Client: My target is the bacterial addiction module toxin RelE: MKVTFAAGASGRSYFEKFIEGLSVQDRAVVLAVFKDIQDHGFDAKGCEFRPIEGKLWEIKIRAPTGGYRFFYAMFATGHIHVLHSYKKQGRKAPVKELEVARKRLREDLGHEK

My starting nanobody, numbered sequentially, is: QVQLQESGGGLVQPGGSLRLSCSASGSSFIVLTFGWYRQALGKQRELVANISLDGKTNYIDSVKGRFTISRDNAKNMVYLQMNSLKPEDTAVYFCNAEAVTIRGEFEFGDYWGQGTQVTVSS

Backbone model:
């Protein structure tokens, strides 16, 4: 599975910035799961894949200090593009996080990207 | 894109100590696992010890209790403290990093240093 990340104008991915903000314990778990996704695709362990809306899907990862969510889209067979990362707070997914993912999906899937 | 530089090798008498260091440098990378491997003349390279990002360690039986691996995540450094050295510890010691680069694409890679000679002469 090819895994790519949405990035800002500097070229630095939003995922990289998010990962740097995690505790070392949680960072280790998240990175290990993404390696397993790269190696095993949707058969990866330690995560769940959930449809959200349209092309948007969600990867759910439980880590030592909390739950993490990663909005992604399939850009091609065998290629996921991670759009937005956040730490789950409470029972409801924040509308703000979903709107960030929608915006980045439009930007990165843009007709002439 | 990750470069490794070892230091701290040398000649030491049996029972002596050495501390190996290895620095990892590059952009947009995270080392998941640092390892020390060694290769004696005429033998295959073998794992000596490794340490994960969250600090879990593994050692081969022949070095347990004598060698200690540690890492400094802020500096991207890994260390091998070698105590009670024996002639059979004589080898070239290699730093290894299993790292991920996360600039645009998630890429997993294995990176190796050039090696540092450790000689324990009787």
């Amino acid at each position: 599975m090819k895994v790519t990340f949405a990035a800002g104008a500097s070229g630095r991915s939003y995922f990289e910035k998010f990962i740097e903000g995690l505790s070392v314990q949680d960072r280790a778990v998240v990175l290990a799961v993404f390696k397993d996704i790269q190696d095993h695709g949707f058969d990866a362990k330690g995560c769940e894949f959930r449809p959200i809306e349209g092309k948007l899907w969600e990867i759910k990862i439980r880590a030592p200090t909390g739950g993490y969510r990663f909005f992604y889209a399939m850009f091609a067979t065998g290629h996921i593009h991670v759009l937005h990362s956040y730490k789950k707070q409470g029972r409801k997914a924040p509308v703000k996080e979903l709107e960030v993912a929608r915006k980045r999906l439009r930007e990165d899937l843009g007709h002439e990207k | 894109q990750v470069q490794l530089q070892e230091s701290g090798g040398g000649l030491v008498q049996p029972g002596g100590s050495l501390r190996l260091s290895c620095s990892a440098s590059g952009s947009s990378f995270i080392v998941l696992t640092f390892g020390w491997y060694r290769q004696a003349l005429g033998k295959q390279r073998e794992l000596v010890a490794n340490i994960s990002l969250d600090g879990k360690t593994n050692y081969i039986d022949s070095v347990k209790g004598r060698f200690t691996i540690s890492r400094d995540n802020a500096k991207n450094m890994v260390y091998l403290q070698m105590n009670s050295l024996k002639p059979e510890d004589t080898a070239v010691y290699f730093c290894n990093a299993e790292a991920v680069t996360i600039r645009g694409e998630f890429e997993f890679g294995d990176y190796w240093g050039q090696g540092t000679q450790v000689t324990v002469s009787s």

Consultant: Every structure and outcome here is predicted by computation, not measured.

Client: Binder Ile102, in CDR3, packs against target Phe5, Phe15 and Glu16, and its backbone hydrogen-bonds to Ser13. Could I102T give a tighter hold?

Consultant: No, the predicted hold is looser. Threonine keeps the Ser13 bond but packs only against Phe15, and binder Phe106 loses a hydrogen bond to target Gln38. A small polar residue probably covers this aromatic patch poorly.

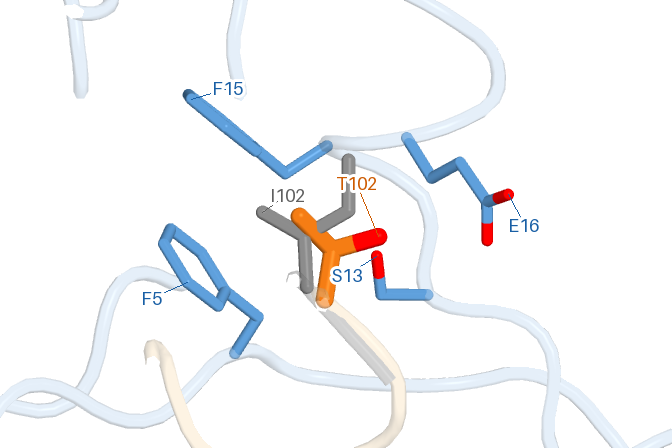
I102T beside target Phe5, Phe15 and Glu16, with the old side chain gray, the new orange and the target blue. Only one of the repeated predictions is pictured each time, with dashes for its possible hydrogen bonds; the text counts only contacts that most of the models share.

Client: Is I102W, at that same patch, an upgrade over the starting template?

Consultant: No, it's a large predicted downgrade, with no reliable pose. Tryptophan is hydrophobic but probably too bulky.

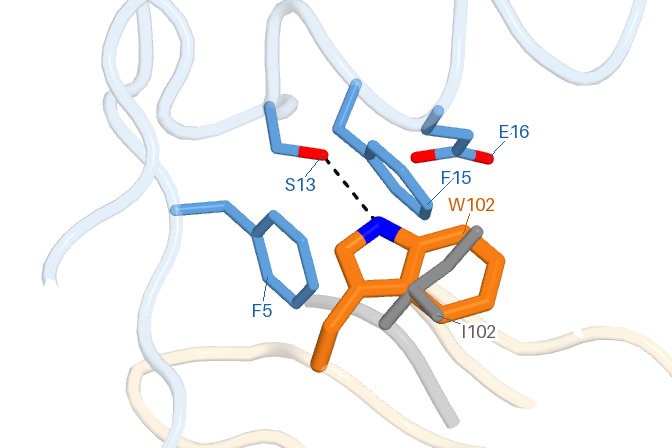
I102W beside target Phe5, Phe15 and Glu16.

Client: Binder Phe106 contacts target Val3, Phe5, Phe34, Lys35 and Gln38, with backbone hydrogen bonds to Val3 and Gln38. Is my colleague right that F106V binds more poorly?

Consultant: Yes, far more poorly in the prediction, and its placement is uncertain. Valine likely cannot span strand and helix as the ring does.

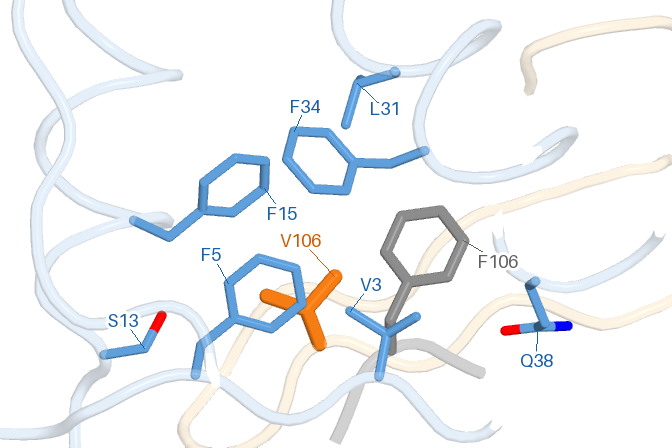
F106V among target Val3, Phe5 and Phe34.

Client: Binder Phe108 rests against target Lys35. Is F108Y better, worse or the same?

Consultant: Better, as predicted, so it becomes the template. Tyrosine still rests against Lys35. Its hydroxyl may suit polar surroundings, but no new contact explains the gain.

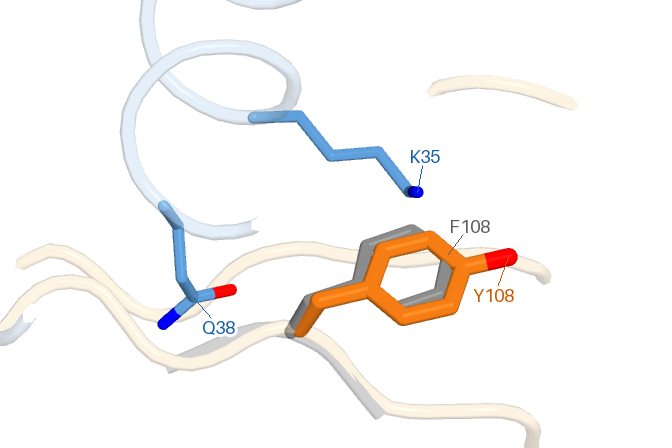
F108Y near target Lys35 and Gln38.

Client: Binder Ser28 hydrogen-bonds to target Glu16, Val100 touches target Leu31, and Phe106 bridges strand and helix. Does S28P+V100P+F106H reduce binding?

Consultant: Yes, predicted binding falls sharply, and no dependable pose emerges. Prolines could distort the loops, and histidine is more polar than phenylalanine, but their effects cannot be separated.

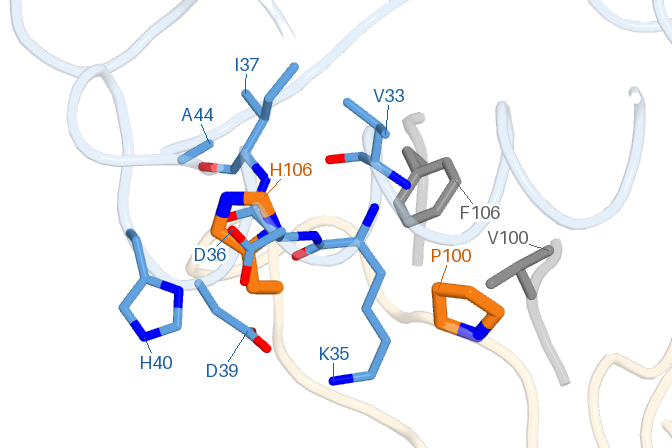
F106H and V100P laid onto the earlier design's pose, with target Val33, Lys35 and Asp36.

Client: Binder Ser28 bonds to target Glu16, Leu53 lies against target Val24, Arg27 and Ala28, and Arg103 grazes the target's Ser13 loop. How does S28E+L53E+R103N stack up?

Consultant: Far behind the template in the prediction, with no trustworthy pose. Glutamate at 28 might repel target Glu16, while at 53 it puts charge on a largely nonpolar contact.

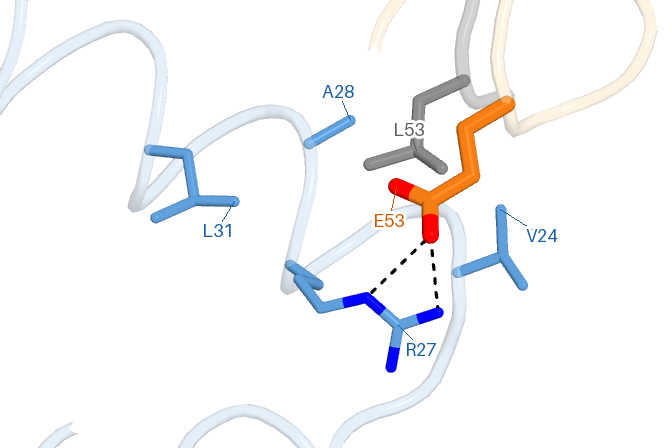
L53E beside target Val24, Arg27 and Ala28.

Client: Binder Leu32 touches target Leu31, Glu105 lies along target Lys2 and Thr4, and Tyr108 meets target Lys35. Could L32A+E105Y+Y108F tighten the hold?

Consultant: No, a looser hold is expected. Ala32 has no steady contact, Tyr105 keeps only Thr4, and Phe108 still meets Lys35. Binder Leu53 also loses target Val24, and Phe106 its Gln38 bond. Lost packing and undoing F108Y may both contribute.

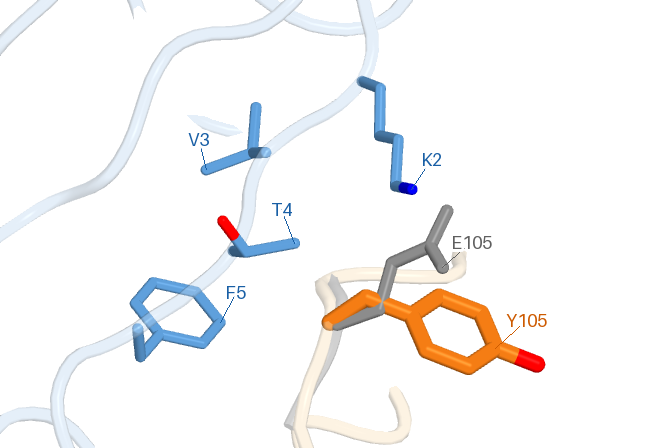
E105Y beside target Lys2 and Thr4.

Client: Binder Gly104 forms a backbone-to-backbone hydrogen bond with target Phe5. Is G104Y an upgrade?

Consultant: Yes, a predicted upgrade, and the new template. Tyrosine keeps that bond, packs against target Gly11 and hydrogen-bonds to its backbone. Those contacts may help, or simply replacing flexible glycine may steady the loop.

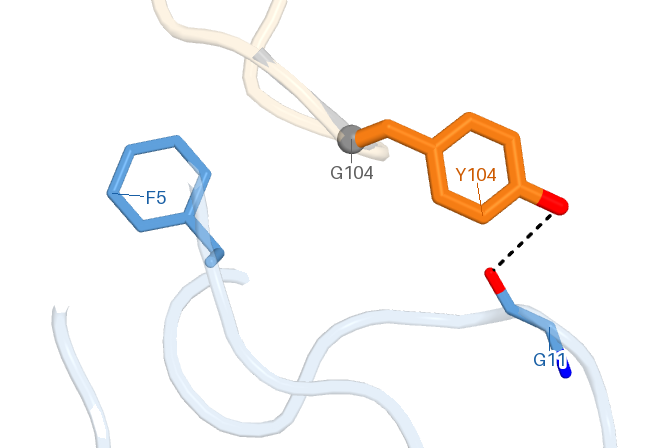
G104Y beside target Phe5 and Gly11.

Client: Binder Leu32 and Val100 both touch target Leu31, and Arg103's backbone now bonds to target Ser13. Does L32M+V100T+R103T bind more poorly, as my colleague thinks?

Consultant: Yes, the prediction sides with your colleague. Met32 and Thr103 keep their contacts, but Thr100 only brushes Leu31. Thinner hydrophobic cover there is one possible cause.

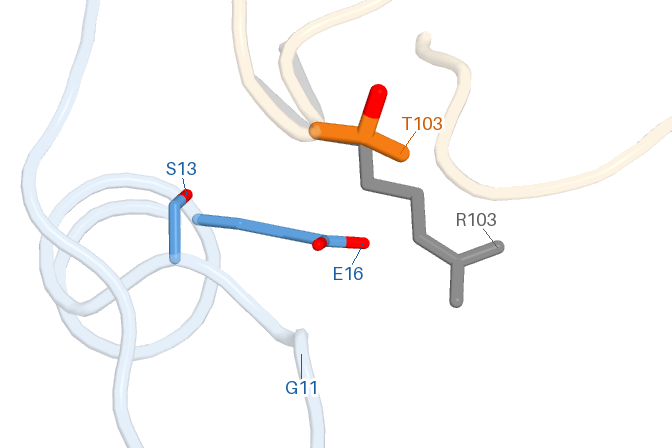
R103T near target Gly11, Ser13 and Glu16.

Client: Binder Ile30, in CDR1, also packs against target Leu31. Is I30L better, worse or the same?

Consultant: Worse, by prediction, although leucine keeps Leu31 and adds target Arg27. The contacts don't explain this; isoleucine's branching may suit the loop better.

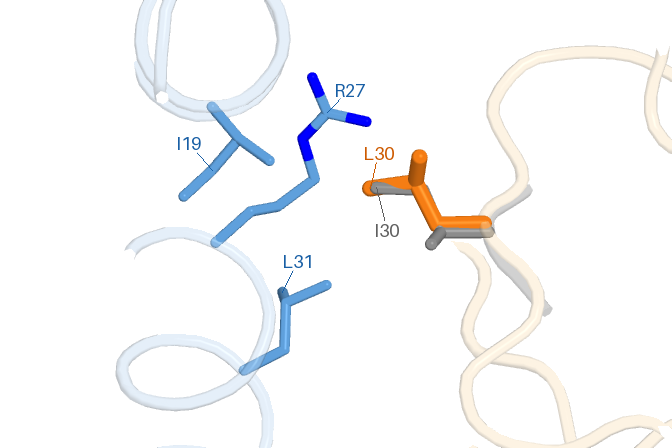
I30L near target Ile19, Arg27 and Leu31.

Client: Binder Leu53 sits on the target's Val24 helix, Tyr104 engages target Phe5 and Gly11, and Phe106 reaches between target Val3 and Phe34. Does L53F+Y104N+F106L reduce binding?

Consultant: Yes, greatly in the model, which cannot place this mutant confidently. Losing the ring at 106 is a suspect, given F106V, but the other mutations may matter too.

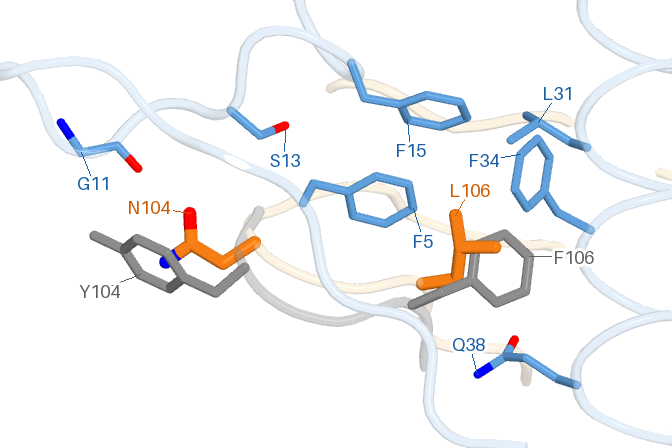
F106L and Y104N near target Phe5, Gly11 and Phe34.

Client: Binder Lys56, in CDR2, makes no lasting target contact. How does K56I compare?

Consultant: Roughly level in predicted binding, so the template keeps lysine. Isoleucine makes no lasting contact either, which probably explains the indifference.

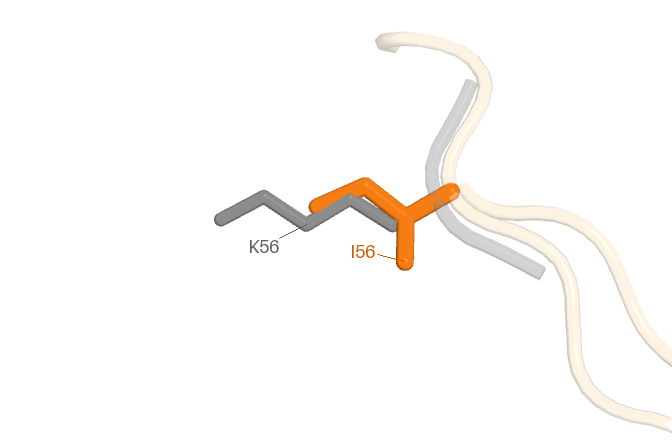
K56I, with no target residue close enough to draw.

Client: Binder Asp54 touches target Ala28, Ile102's patch now includes target Ile19, and Phe106 sits against target Phe34 and its neighbours. Could D54Y+I102V+F106Y give a tighter hold?

Consultant: No, a much looser one is predicted, without a credible pose. Valine may underfill its patch, or either tyrosine may crowd its site; this mutant cannot tell us which.

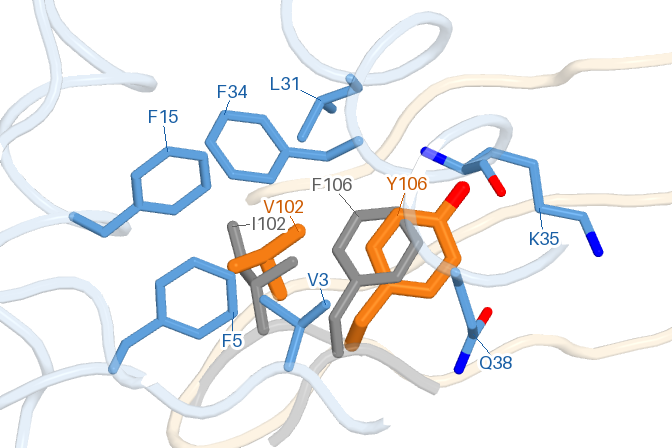
F106Y and I102V among target Phe5, Phe15 and Phe34.

Client: Binder Val100 touches target Leu31. Is V100I an upgrade?

Consultant: No, it's a predicted downgrade. Isoleucine touches the same residue, so the contacts offer no explanation, though space may be tight.

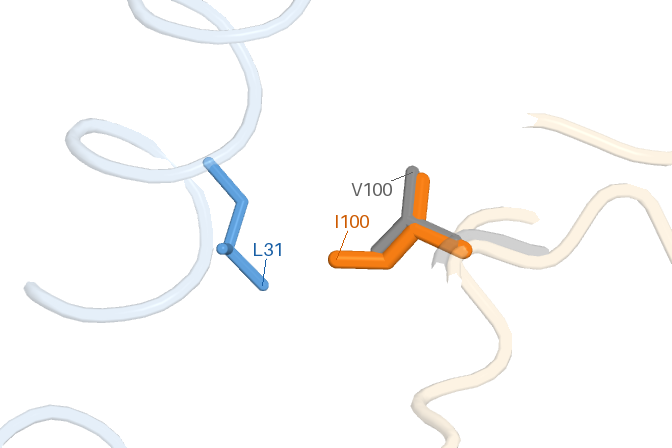
V100I beside target Leu31.

Client: Binder Ile30 meets target Leu31, Ile102 covers target Phe5, Phe15, Glu16 and Ile19, and the backbones of Ile102 and Arg103 bond to target Ser13. My colleague expects I30L+I102S+R103Q to bind more poorly. Is that so?

Consultant: Yes, the predicted loss is large. Leu30 shifts to target Ile19 and Glu20, and Gln103 bonds to target Gly11's backbone. Ser102 bonds to Ser13 but packs only against Phe5, while binder Leu53 loses target Arg27. Polar bonds apparently cannot replace the lost packing.

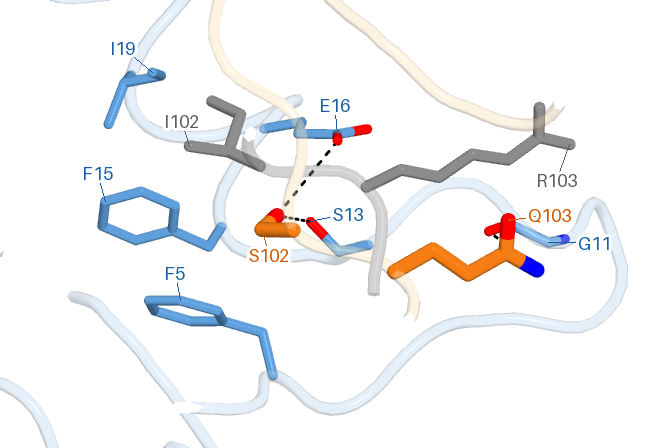
I102S and R103Q near target Phe5, Gly11 and Ser13.

Client: Binder Tyr104 engages target Phe5 and Gly11, Glu107 grazes target Gln38, and Asp110 has no steady contact. Is Y104A+E107T+D110E better, worse or the same?

Consultant: Better in the prediction, and all three enter the template. Ala104 keeps the Phe5 backbone bond but gives up Gly11, Thr107 still grazes Gln38, and Glu110 stays off the target. The contacts don't explain the gain, and no single mutation can take credit, but the tyrosine appears dispensable.

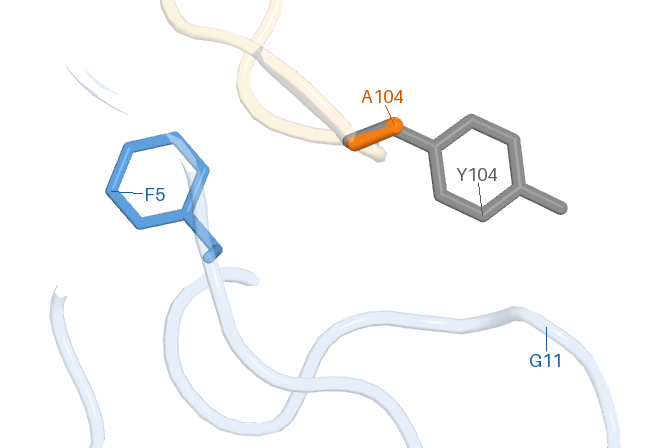
Y104A beside target Phe5 and Gly11.

Client: Binder Leu53 packs against target Val24, Arg27 and Ala28. Does L53Y reduce binding?

Consultant: Yes, predicted binding drops steeply, even though tyrosine keeps all three contacts and adds a hydrogen bond to Arg27. The contacts don't account for that; the ring may fit awkwardly against the helix.

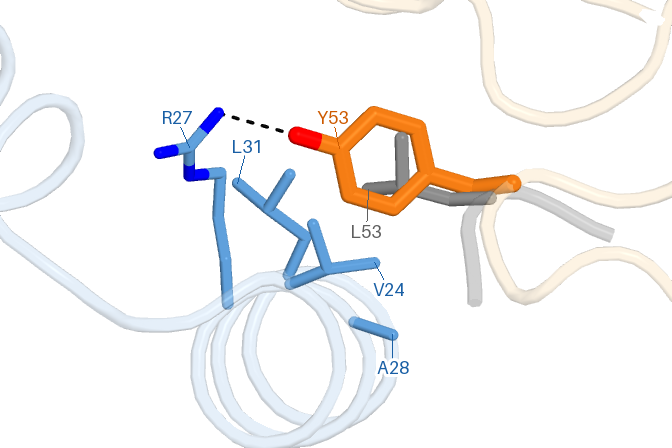
L53Y beside target Val24, Arg27 and Ala28.

Client: Binder Arg103 bonds to target Ser13, Glu105 packs along target Lys2 and Thr4, and Thr107 grazes target Gln38. How does R103K+E105D+T107M stack up?

Consultant: Behind the template, as modelled. Lys103 and Met107 behave like their predecessors, but Asp105 only skims the target strand. Its shorter reach may be the cause.

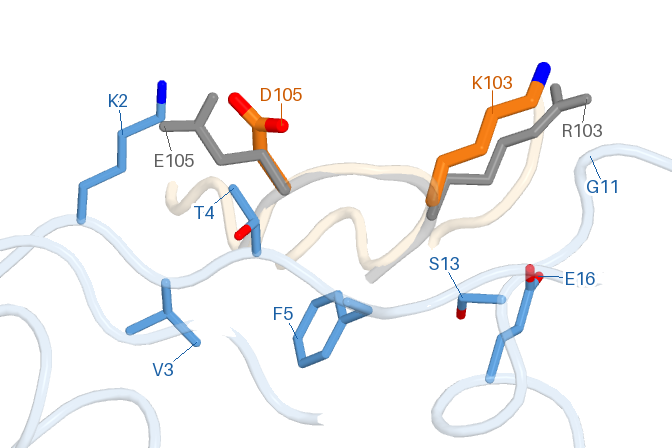
R103K and E105D near target Lys2, Thr4 and Ser13.

Client: Which design is best overall?

Consultant: The one carrying G104A+E107T+F108Y+D110E relative to the start. It is predicted to bind far better, with a confidently modelled interface.

Its sequence is: QVQLQESGGGLVQPGGSLRLSCSASGSSFIVLTFGWYRQALGKQRELVANISLDGKTNYIDSVKGRFTISRDNAKNMVYLQMNSLKPEDTAVYFCNAEAVTIRAEFTYGEYWGQGTQVTVSS

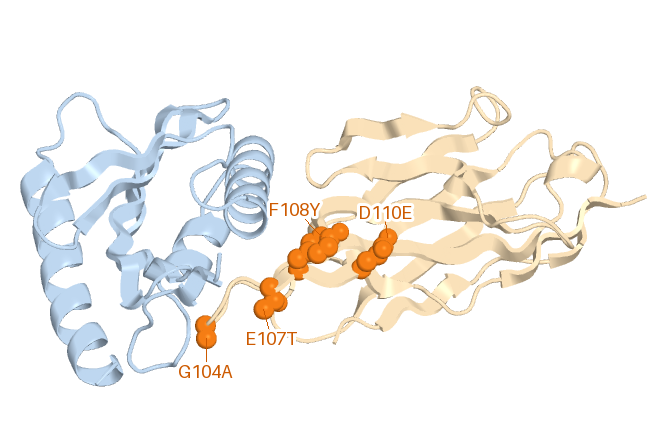
The final complex, with the target pale blue, the binder pale orange and the changed side chains as orange spheres.

Client: So what does this target want from a binder?

Consultant: The predictions favor a CDR3 that pairs with the target strand, binder 104 bonding to Phe5 and 106 to Val3, while the backbones of 102 and 103 bond to target Ser13. Two hydrophobic binder residues appear central: phenylalanine at 106, between target Val3, Phe5 and Phe34, and isoleucine at 102, against target Phe5, Phe15 and Ile19.

Around them, the predictions favor binder Ile30 and Leu32 on target Leu31, valine at 100, Leu53 on the Val24 helix, Glu105 along target Lys2 and Thr4, and Tyr108 on target Lys35. At 104 they favor replacing glycine, with tyrosine or with alanine alongside Thr107 and Glu110.

They argue against replacing Phe106, making 102 polar or bulky, and putting tyrosine at 53. Even conservative swaps at 30 and 100 lower predicted binding, and extra contacts alone do not promise a better fit.